Mutating an antibody against the ribonuclease P protein component

The binder covers a lysine-rich surface of the ribonuclease P protein component from a Patescibacteria bacterium, where a strand runs into an exposed loop, with a helix and other loops nearby. It is an antibody Fv, and residues are numbered sequentially along each chain.

Target: MLKKANRINTTRELQKVYRGGKTLHTPALVVKFVAKLKTRIGFVISKKVSKQAVTRNRIKRVLREFMRVSIKKIQPGDYMIVVKPGADKYETFLIREQLEKSLKRSGLWQE

Starting antibody: VH: EVQLVESGPGLVKPSETLSLTCTVSRFSMSGYYWTWIRQPPGKGLEWIGGILDDGDAYYSSWAKSRVTISVDTSKNQFSLKLSSVTAADTAVYYCARNSDDDDDPDKGFALWGQGTLVTVSS VL: DIQMTQSPSSLSASVGDRVTITCQSIKSFFPDSVGWYQQKPGKAPKLLIYEASKLRSGVPSRFSGSGSGTDFTLTISSLQPEDFATYYCAGLEPRTKALTFGQGTKVEIK

The predicted pose of the binder on its target:
């Protein structure tokens, strides 16, 4: 579970990240990033991805856990992770791999 | 107007602890990165460490064994303690603020104290 | 810790000259973590350029910065007498919060 201090909490904050910074695209995800002194993470997953809440929550949980364990390895800043329509076609492991690869290829991953 | 002022003894004996305080006037410490930087006479700038307003501190590799940085937001102060000093620790010591706020006219390391010379001598 | 290497370590130039100072790191930075500083004798460093290329308010437009990744440049388009100073680049490593300065470039006016 992400700590409260590592969550983006308001719609205004999410919109600021959406408008700014770096954008990464994967088949299942859009990742927006704005550099800050502390890391905060928000997730956007609409009913267009799946009408089933259990499916949406499973995807969010897997991505959230990956980001939680990666906090010390990623560049500090605000991350907005948007799950695209069609993402439910992938096994959740593959969606996580897309996120990991995008962070590494973009230089947001620190070894 | 925001001002940072370093204070503390200007003379410290070898093997003792150098102790400095940076006082921040007319400004909240919340949301910024507060740093200590030093400059030996005639030499370049050297980062010592820094602290976030929540107490998370970060240190240069040489500082980890000898330096403690702390913050007291109720007094608008953060401090430096450097133990076991030698003549090599003689320097001008600066405090500085980093802002990552895009709306801050003083974004980055724009705000510095005037510096204080600390001499290590018997 | 990250190392930043400035070049040249010193230079002499005439009023009106174009001056270029370079800074190279062994690790890639985002531009938003690199700044340039001017320091005159007996004074604290003064921020000129933040985020590699953004001019701080009140700094003359003859100062400019560029670069990304590992290579950064400060340019003074037409050197003025008040520009006699030592210049430093610095990078802030985002994860460790480490601030690394170059060794400095002393600019002397002929």
């Amino acid at each position: 579970m992400l700590k409260k201090a590592n969550r983006i909490n308001t719609t205004r904050e999410l919109q600021k990240v959406y408008r700014g910074g770096k954008t990464l695209h994967t088949p299942a995800l859009v990742v927006k990033f704005v550099a800050k002194l502390k890391t905060r993470i928000g997730f956007v997953i609409s009913k267009k991805v799946s009408k089933q809440a259990v499916t949406r929550n499973r995807i969010k949980r897997v991505l959230r856990e990956f980001m939680r364990v990666s906090i010390k390895k990623i560049q500090p800043g605000d991350y907005m992770i948007v799950v695209k329509p069609g993402a439910d076609k992938y096994e959740t492991f593959l969606i996580r791999e897309q996120l990991e690869k995008s962070l590494k290829r973009s230089g947001l991953w620190q070894e | 107007e925001v001002q940072l002022v370093e204070s503390g003894p200007g003379l410290v004996k070898p093997s003792e602890t150098l102790s400095l305080t940076c006082t921040v006037s007319r400004f909240s410490m919340s949301g910024y990165y507060w740093t200590w930087i030093r400059q030996p006479p005639g030499k370049g700038l050297e980062w010592i460490g820094g602290i976030l307003d929540d107490g998370d501190a970060y240190y240069s590799s040489w500082a980890k064994s000898r330096v403690t940085i702390s913050v007291d937001t109720s007094k608008n102060q953060f401090s430096l303690k450097l133990s076991s000093v030698t003549a090599a620790d003689t320097a001008v010591y600066y405090c500085a603020r980093n802002s990552d706020d895009d709306d801050d006219p003083d974004k980055g390391f724009a705000l510095w104290g005037q510096g204080t010379l600390v001499t290590v001598s018997s | 810790d990250i190392q930043m290497t400035q070049s040249p370590s010193s230079l002499s130039a005439s009023v009106g000259d174009r001056v270029t100072i370079t800074c190279q790191s062994i690790k890639s930075f985002f531009p938003d973590s690199v700044g340039w500083y001017q320091q005159k004798p007996g004074k604290a460093p003064k921020l000129l350029i933040y985020e590699a290329s953004k001019l701080r308010s009140g700094v003359p437009s003859r100062f400019s910065g560029s670069g990304s990744g590992t290579d950064f440049t400060l340019t003074i388009s037409s050197l003025q007498p008040e520009d006699f100073a030592t210049y430093y680049c610095a990078g802030l490593e985002p994860r460790t919060k480490a601030l690394t300065f170059g060794q400095g470039t002393k600019v002397e006016i002929k």

All structures and outcomes here are computed by comparing predicted complexes, and none is measured. Each design is made from the template, the best sequence so far, and judged against it.

1. Q: Heavy-chain D100, in CDR-H3, lies against the target's K36 and L37, hydrogen-bonding to K36 through its own backbone and also to the backbone of L37. What does D100N do? A: Predicted affinity falls, and the antibody cannot be placed reliably. Asparagine has nearly the same shape but no charge, which suggests that an acid suits this lysine-rich loop.

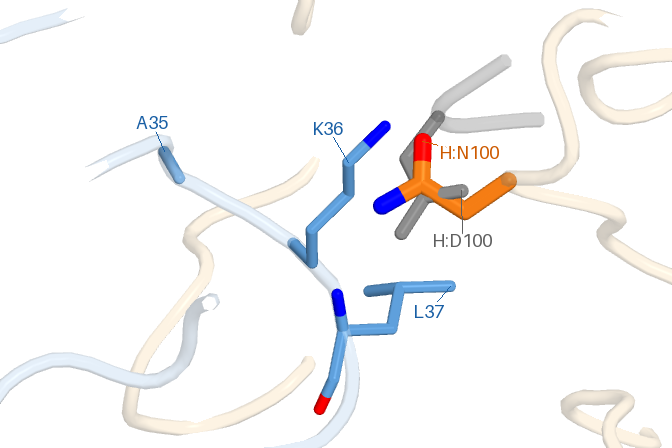
Heavy-chain D100N is shown with the old side chain gray, the new one orange, and target A35, K36 and L37 blue. Dashes in these pictures mark polar contacts in a single prediction; the text follows the consensus of the predictions, so the two can differ.

2. Q: Heavy-chain D103, also in CDR-H3, only grazes K16 on a target helix. Does the longer reach of D103E matter? A: The design ranks about the same, so the template stays. Glutamate forms a salt bridge with K16, but light-chain F30 loses contact with target K22 and L108, possibly offsetting the gain.

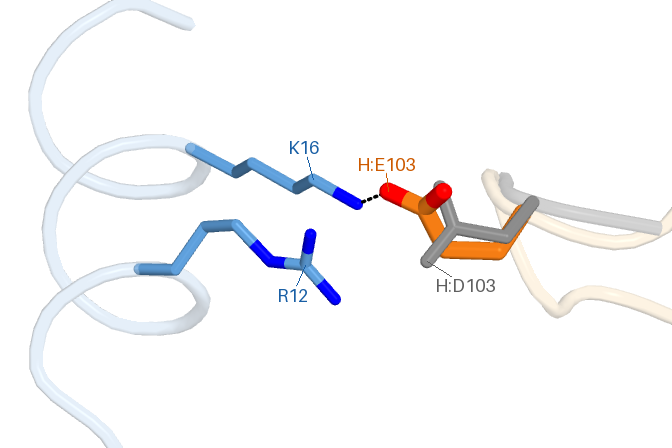
Heavy-chain D103E appears beside target R12 and K16, with the old binder laid onto the new pose.

3. Q: Heavy-chain D100 holds target K36 and L37. Light-chain F30 rests on target K22, F33, Q75 and L108, and light-chain P94 on target Q75 and P76. How does heavy-chain D100Y + light-chain F30R + P94A fare? A: It ranks worse, with no dependable binding geometry. Losing the acid, the aromatic ring or the rigid proline could each contribute, but their effects cannot be separated.

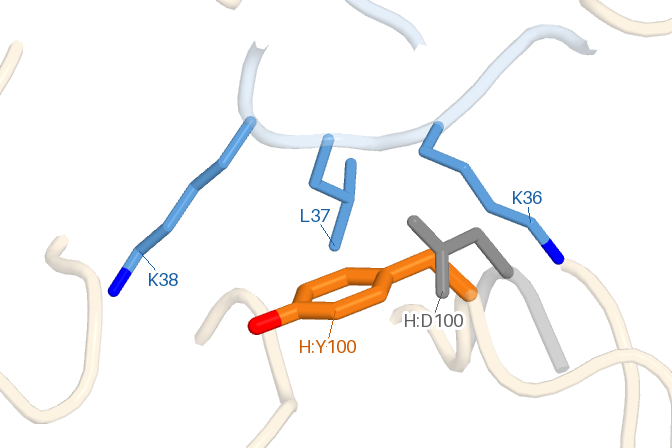
Heavy-chain D100Y is overlaid on the earlier pose, near target K36, L37 and K38.

4. Q: Light-chain K97, in CDR-L3, touches target L37 and hydrogen-bonds to its backbone. What follows from K97R? A: Predicted affinity is essentially unchanged, and lysine stays. Arginine keeps the hydrogen bond while shifting its packing to target P76, and other contacts come and go. Either long, basic donor appears to serve.

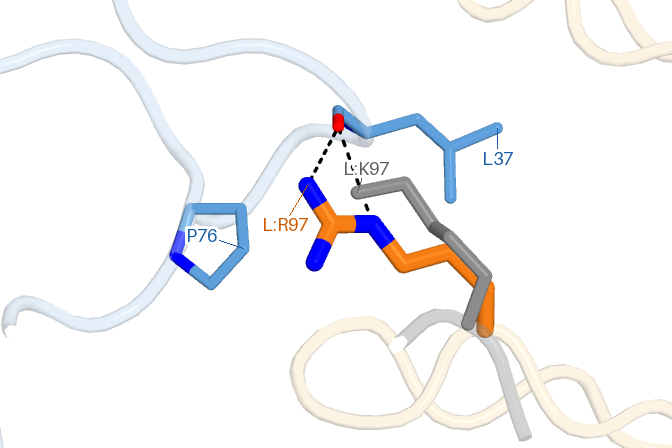
Light-chain K97R is drawn with target L37 and P76.

5. Q: What if heavy-chain D100, bonded to target K36 and L37, is lengthened by D100E? A: Predicted affinity rises, and this becomes the template. Glutamate keeps the same contacts. The salt bridge to target K38 passes from heavy-chain D54 to D53, heavy-chain D102 meets target K16, and light-chain F30 trades target K22 and L108 for A35. The benefit may come from keeping the charge while the interface resettles.

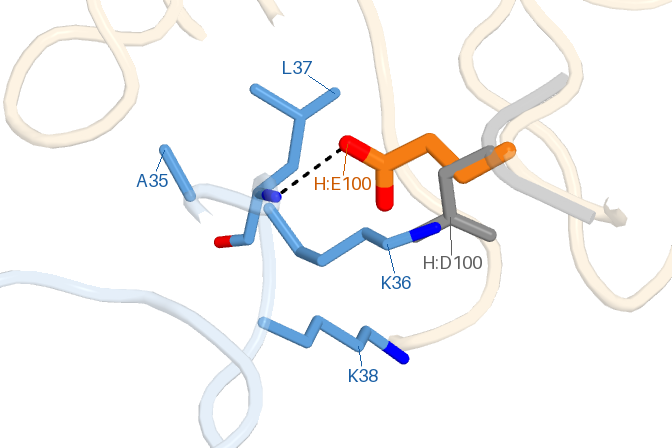
Heavy-chain D100E sits by target A35 through K38, with the old binder laid onto the new pose.

6. Q: Heavy-chain L52 leans on target K38, heavy-chain E100 holds target K36 and L37, and light-chain E93 brushes target Q75. What comes of heavy-chain L52F + E100R + light-chain E93T? A: The combination is expected to reduce affinity, and its placement is uncertain. Arginine may be repelled by the target's lysines, though the other mutations could share the blame.

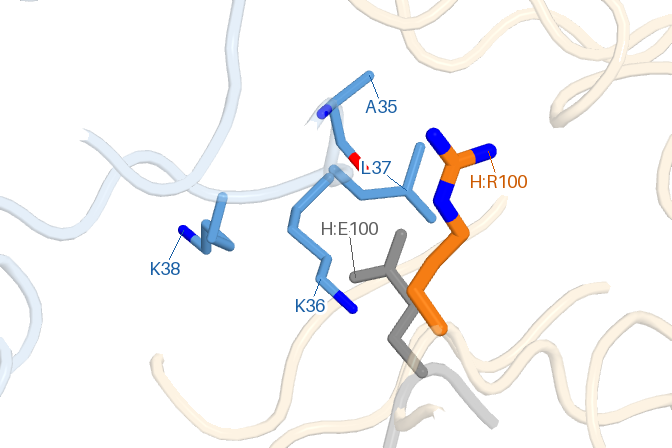
Heavy-chain E100R is shown with target A35, K36, L37 and K38.

7. Q: Heavy-chain D54, in CDR-H2, now scarcely reaches target K38. What does D54E change? A: The ranking holds about level, and the mutation is not kept. Glutamate makes a salt bridge with K38, perhaps adding little because heavy-chain D53 already pairs with that lysine.

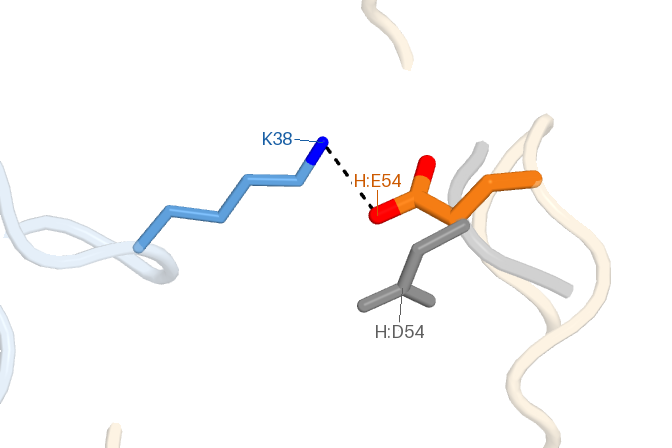
Heavy-chain D54E appears next to target K38.

8. Q: Light-chain K97 contacts target L37 through both packing and a bond to its backbone. How does K97L compare? A: Predicted affinity falls sharply, and no trustworthy pose emerges. Leucine's side chain cannot donate a hydrogen bond, a plausible cause.

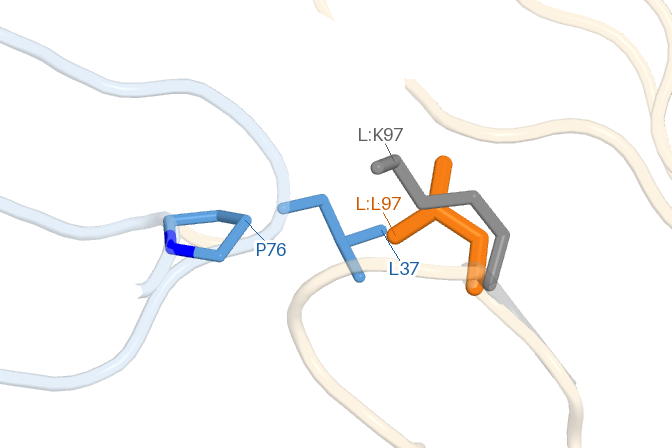
Light-chain K97L is overlaid on the earlier pose, beside target L37 and P76.

9. Q: Light-chain D32, in CDR-L1, hydrogen-bonds to the backbone of target A35. What is the effect of D32N? A: It is expected to enhance affinity and joins the template. The bond persists, while heavy-chain D103 loses a salt bridge with target K16 and light-chain P94 slips off target P76. These contacts do not explain the gain, though a neutral amide may be easier to bury against backbone.

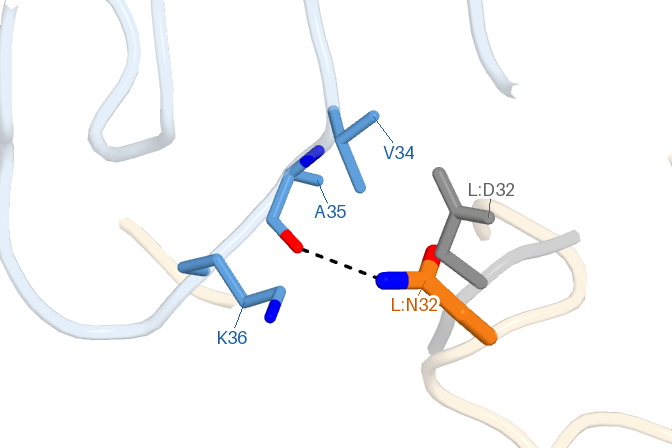
Light-chain D32N is drawn with target V34, A35 and K36.

10. Q: Neighboring light-chain S33 has no consistent contact with the target. What happens with S33M? A: The design ranks better and is carried forward. Methionine lies against target A35 and K36, and light-chain P94 regains target P76. The longer, nonpolar side chain probably fills space that serine leaves empty.

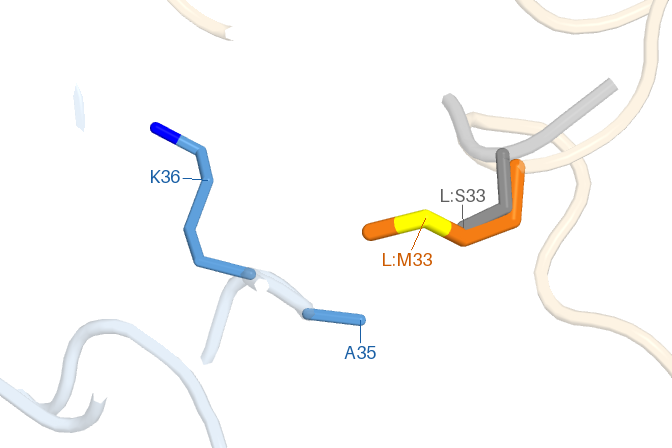
Light-chain S33M is shown beside target A35 and K36.

11. Q: In this template, heavy-chain D103 forms salt bridges with target R12 and K16. Light-chain P94 and R95 touch target P76, and R95 also contacts and hydrogen-bonds to target Q110. Where does heavy-chain D103W + light-chain P94I + R95Q rank? A: It ranks far worse. Tryptophan only skims R12 and K16, and glutamine keeps its packing but lacks the Q110 bond. Isoleucine adds contact with target A35 and Q75. The lost polar interactions likely outweigh that packing, though no single mutation is isolated.

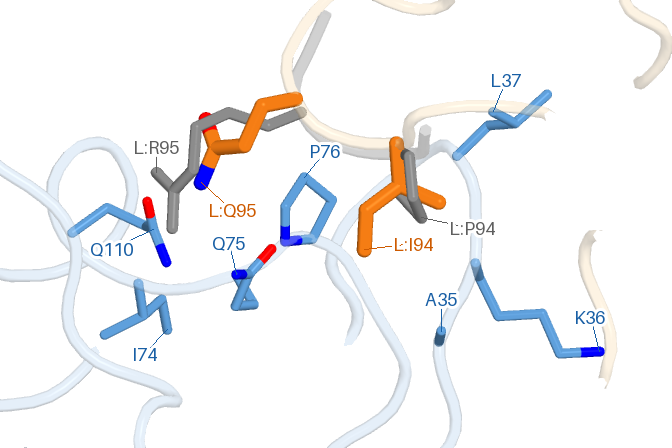
Light-chain P94I + R95Q appears among target residues including A35, Q75, P76 and Q110.

12. Q: Light-chain K97 still bonds to the backbone of target L37. What does K97L do in the updated template? A: Predicted affinity falls again. Leucine nestles against L37, as light-chain M33 now does, but the hydrogen bond is gone. Packing alone apparently cannot replace it.

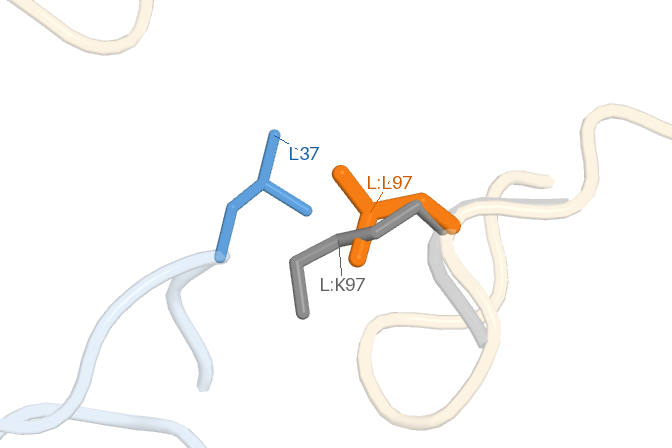
Light-chain K97L is drawn next to target L37.

13. Q: Heavy-chain Y33, in CDR-H1, rests on target L37, heavy-chain D101 has no lasting contact, and light-chain F30 covers target F33, A35 and Q75. What about heavy-chain Y33W + D101W + light-chain F30Y? A: This set is expected to reduce affinity greatly. Heavy-chain W33 and light-chain Y30 keep the same partners, and heavy-chain W101 finds none. Heavy-chain D53 loses its salt bridge to target K38, but the contacts do not readily explain so large a drop.

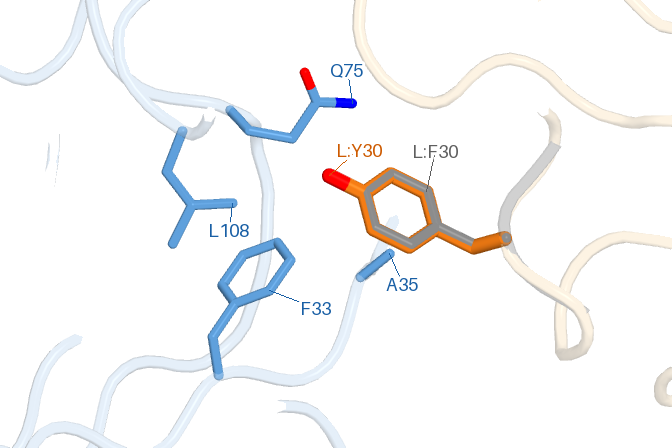
Light-chain F30Y is shown with target F33, A35, Q75 and L108.

14. Q: Heavy-chain L52, in CDR-H2, lies along target K38. How does L52K perform? A: It ranks worse. The new lysine makes no stable contact, heavy-chain D53 loses its bridge to K38, and light-chain K97 loses its bond to target L37. Repulsion from K38 may unsettle the hold on this loop.

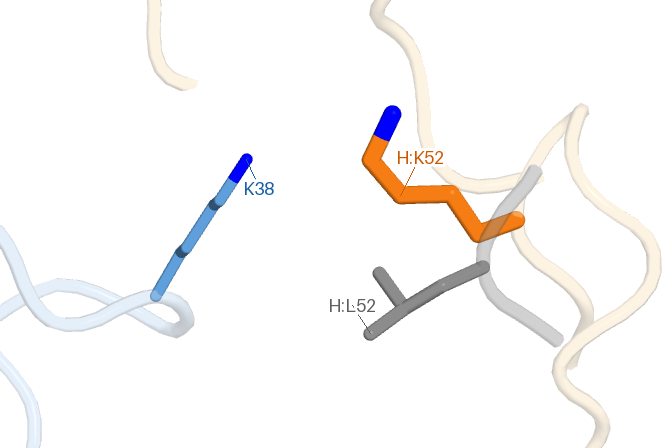
Heavy-chain L52K appears beside target K38.

15. Q: In CDR-H3, heavy-chain N98 grazes target L37, heavy-chain E100 holds target K36 and L37, and heavy-chain D102 touches target K16. What results from N98F + E100D + D102F? A: Predicted affinity rises, giving a new template. F98 presses on L37, while D100 hydrogen-bonds to K36 and L37. F102 spreads across target K16, V17, V34 and K36, and its backbone bonds to K16. The rings plausibly cover nonpolar surface, including the lysines' hydrocarbon stems, but the credit belongs to the whole set.

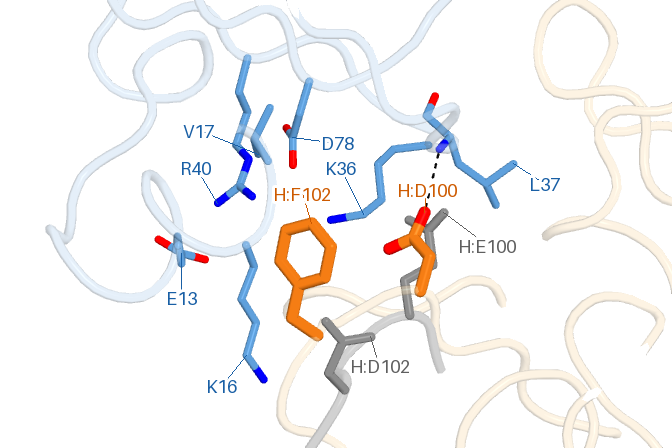
Heavy-chain E100D + D102F is drawn among target residues including K16, V17, K36 and L37.

16. Q: Light-chain M33 now contacts target A35, K36 and L37. What does M33D do? A: Predicted affinity falls steeply. Aspartate hardly reaches A35, and heavy-chain F102 loses its backbone bond to target K16. Like serine, aspartate is probably too short and polar here, despite the nearby lysine.

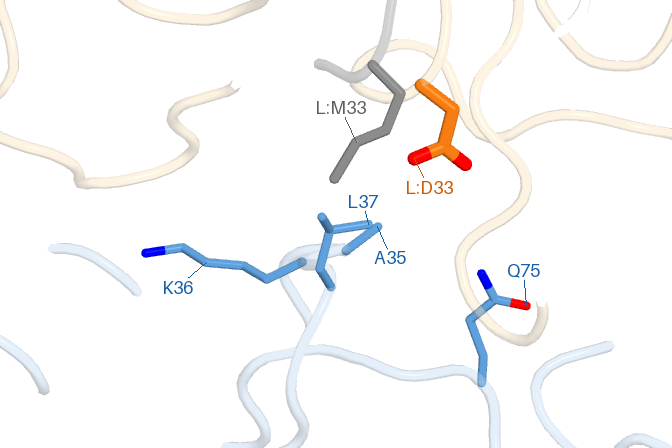
Light-chain M33D is shown with target A35, K36, L37 and Q75.

Design 15 is the best overall, ranking far better than the start with a confidently predicted interface. It carries heavy-chain N98F + D102F and light-chain D32N + S33M, with heavy-chain position 100 back at aspartate.

Final antibody: VH: EVQLVESGPGLVKPSETLSLTCTVSRFSMSGYYWTWIRQPPGKGLEWIGGILDDGDAYYSSWAKSRVTISVDTSKNQFSLKLSSVTAADTAVYYCARFSDDFDDPDKGFALWGQGTLVTVSS VL: DIQMTQSPSSLSASVGDRVTITCQSIKSFFPNMVGWYQQKPGKAPKLLIYEASKLRSGVPSRFSGSGSGTDFTLTISSLQPEDFATYYCAGLEPRTKALTFGQGTKVEIK

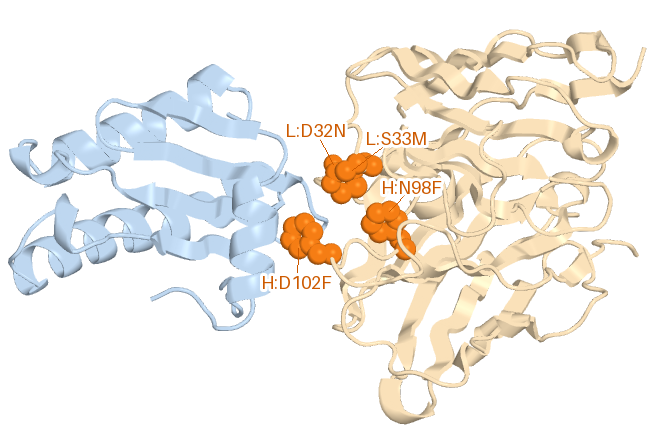
The whole final complex shows the target in pale blue and the binder in pale orange, with side chains that differ from the start as orange spheres.

The predictions favor a binder that surrounds target A35, K36 and L37 with nonpolar packing while hydrogen-bonding to their backbone. Heavy-chain Y33 and F98 and light-chain M33 and L92 supply packing. The bonds are best served by an acid at heavy-chain 100, a neutral amide at light-chain 32, and lysine or arginine at light-chain 97.

Around this center, the favored design sets heavy-chain F102 on the target's V17 and V34 patch, heavy-chain D103 by target R12 and K16, light-chain F30 on target F33, and light-chain P94 and R95 against target P76, with R95 also reaching Q110. Support for these comes mostly from combined mutations.

The predictions disfavor removing the charge at heavy-chain 100, placing lysine at heavy-chain 52, losing the donor at light-chain 97, or putting a short polar residue at light-chain 33. Lengthening an acid just to add a salt bridge brings no clear predicted gain, even on so basic a surface.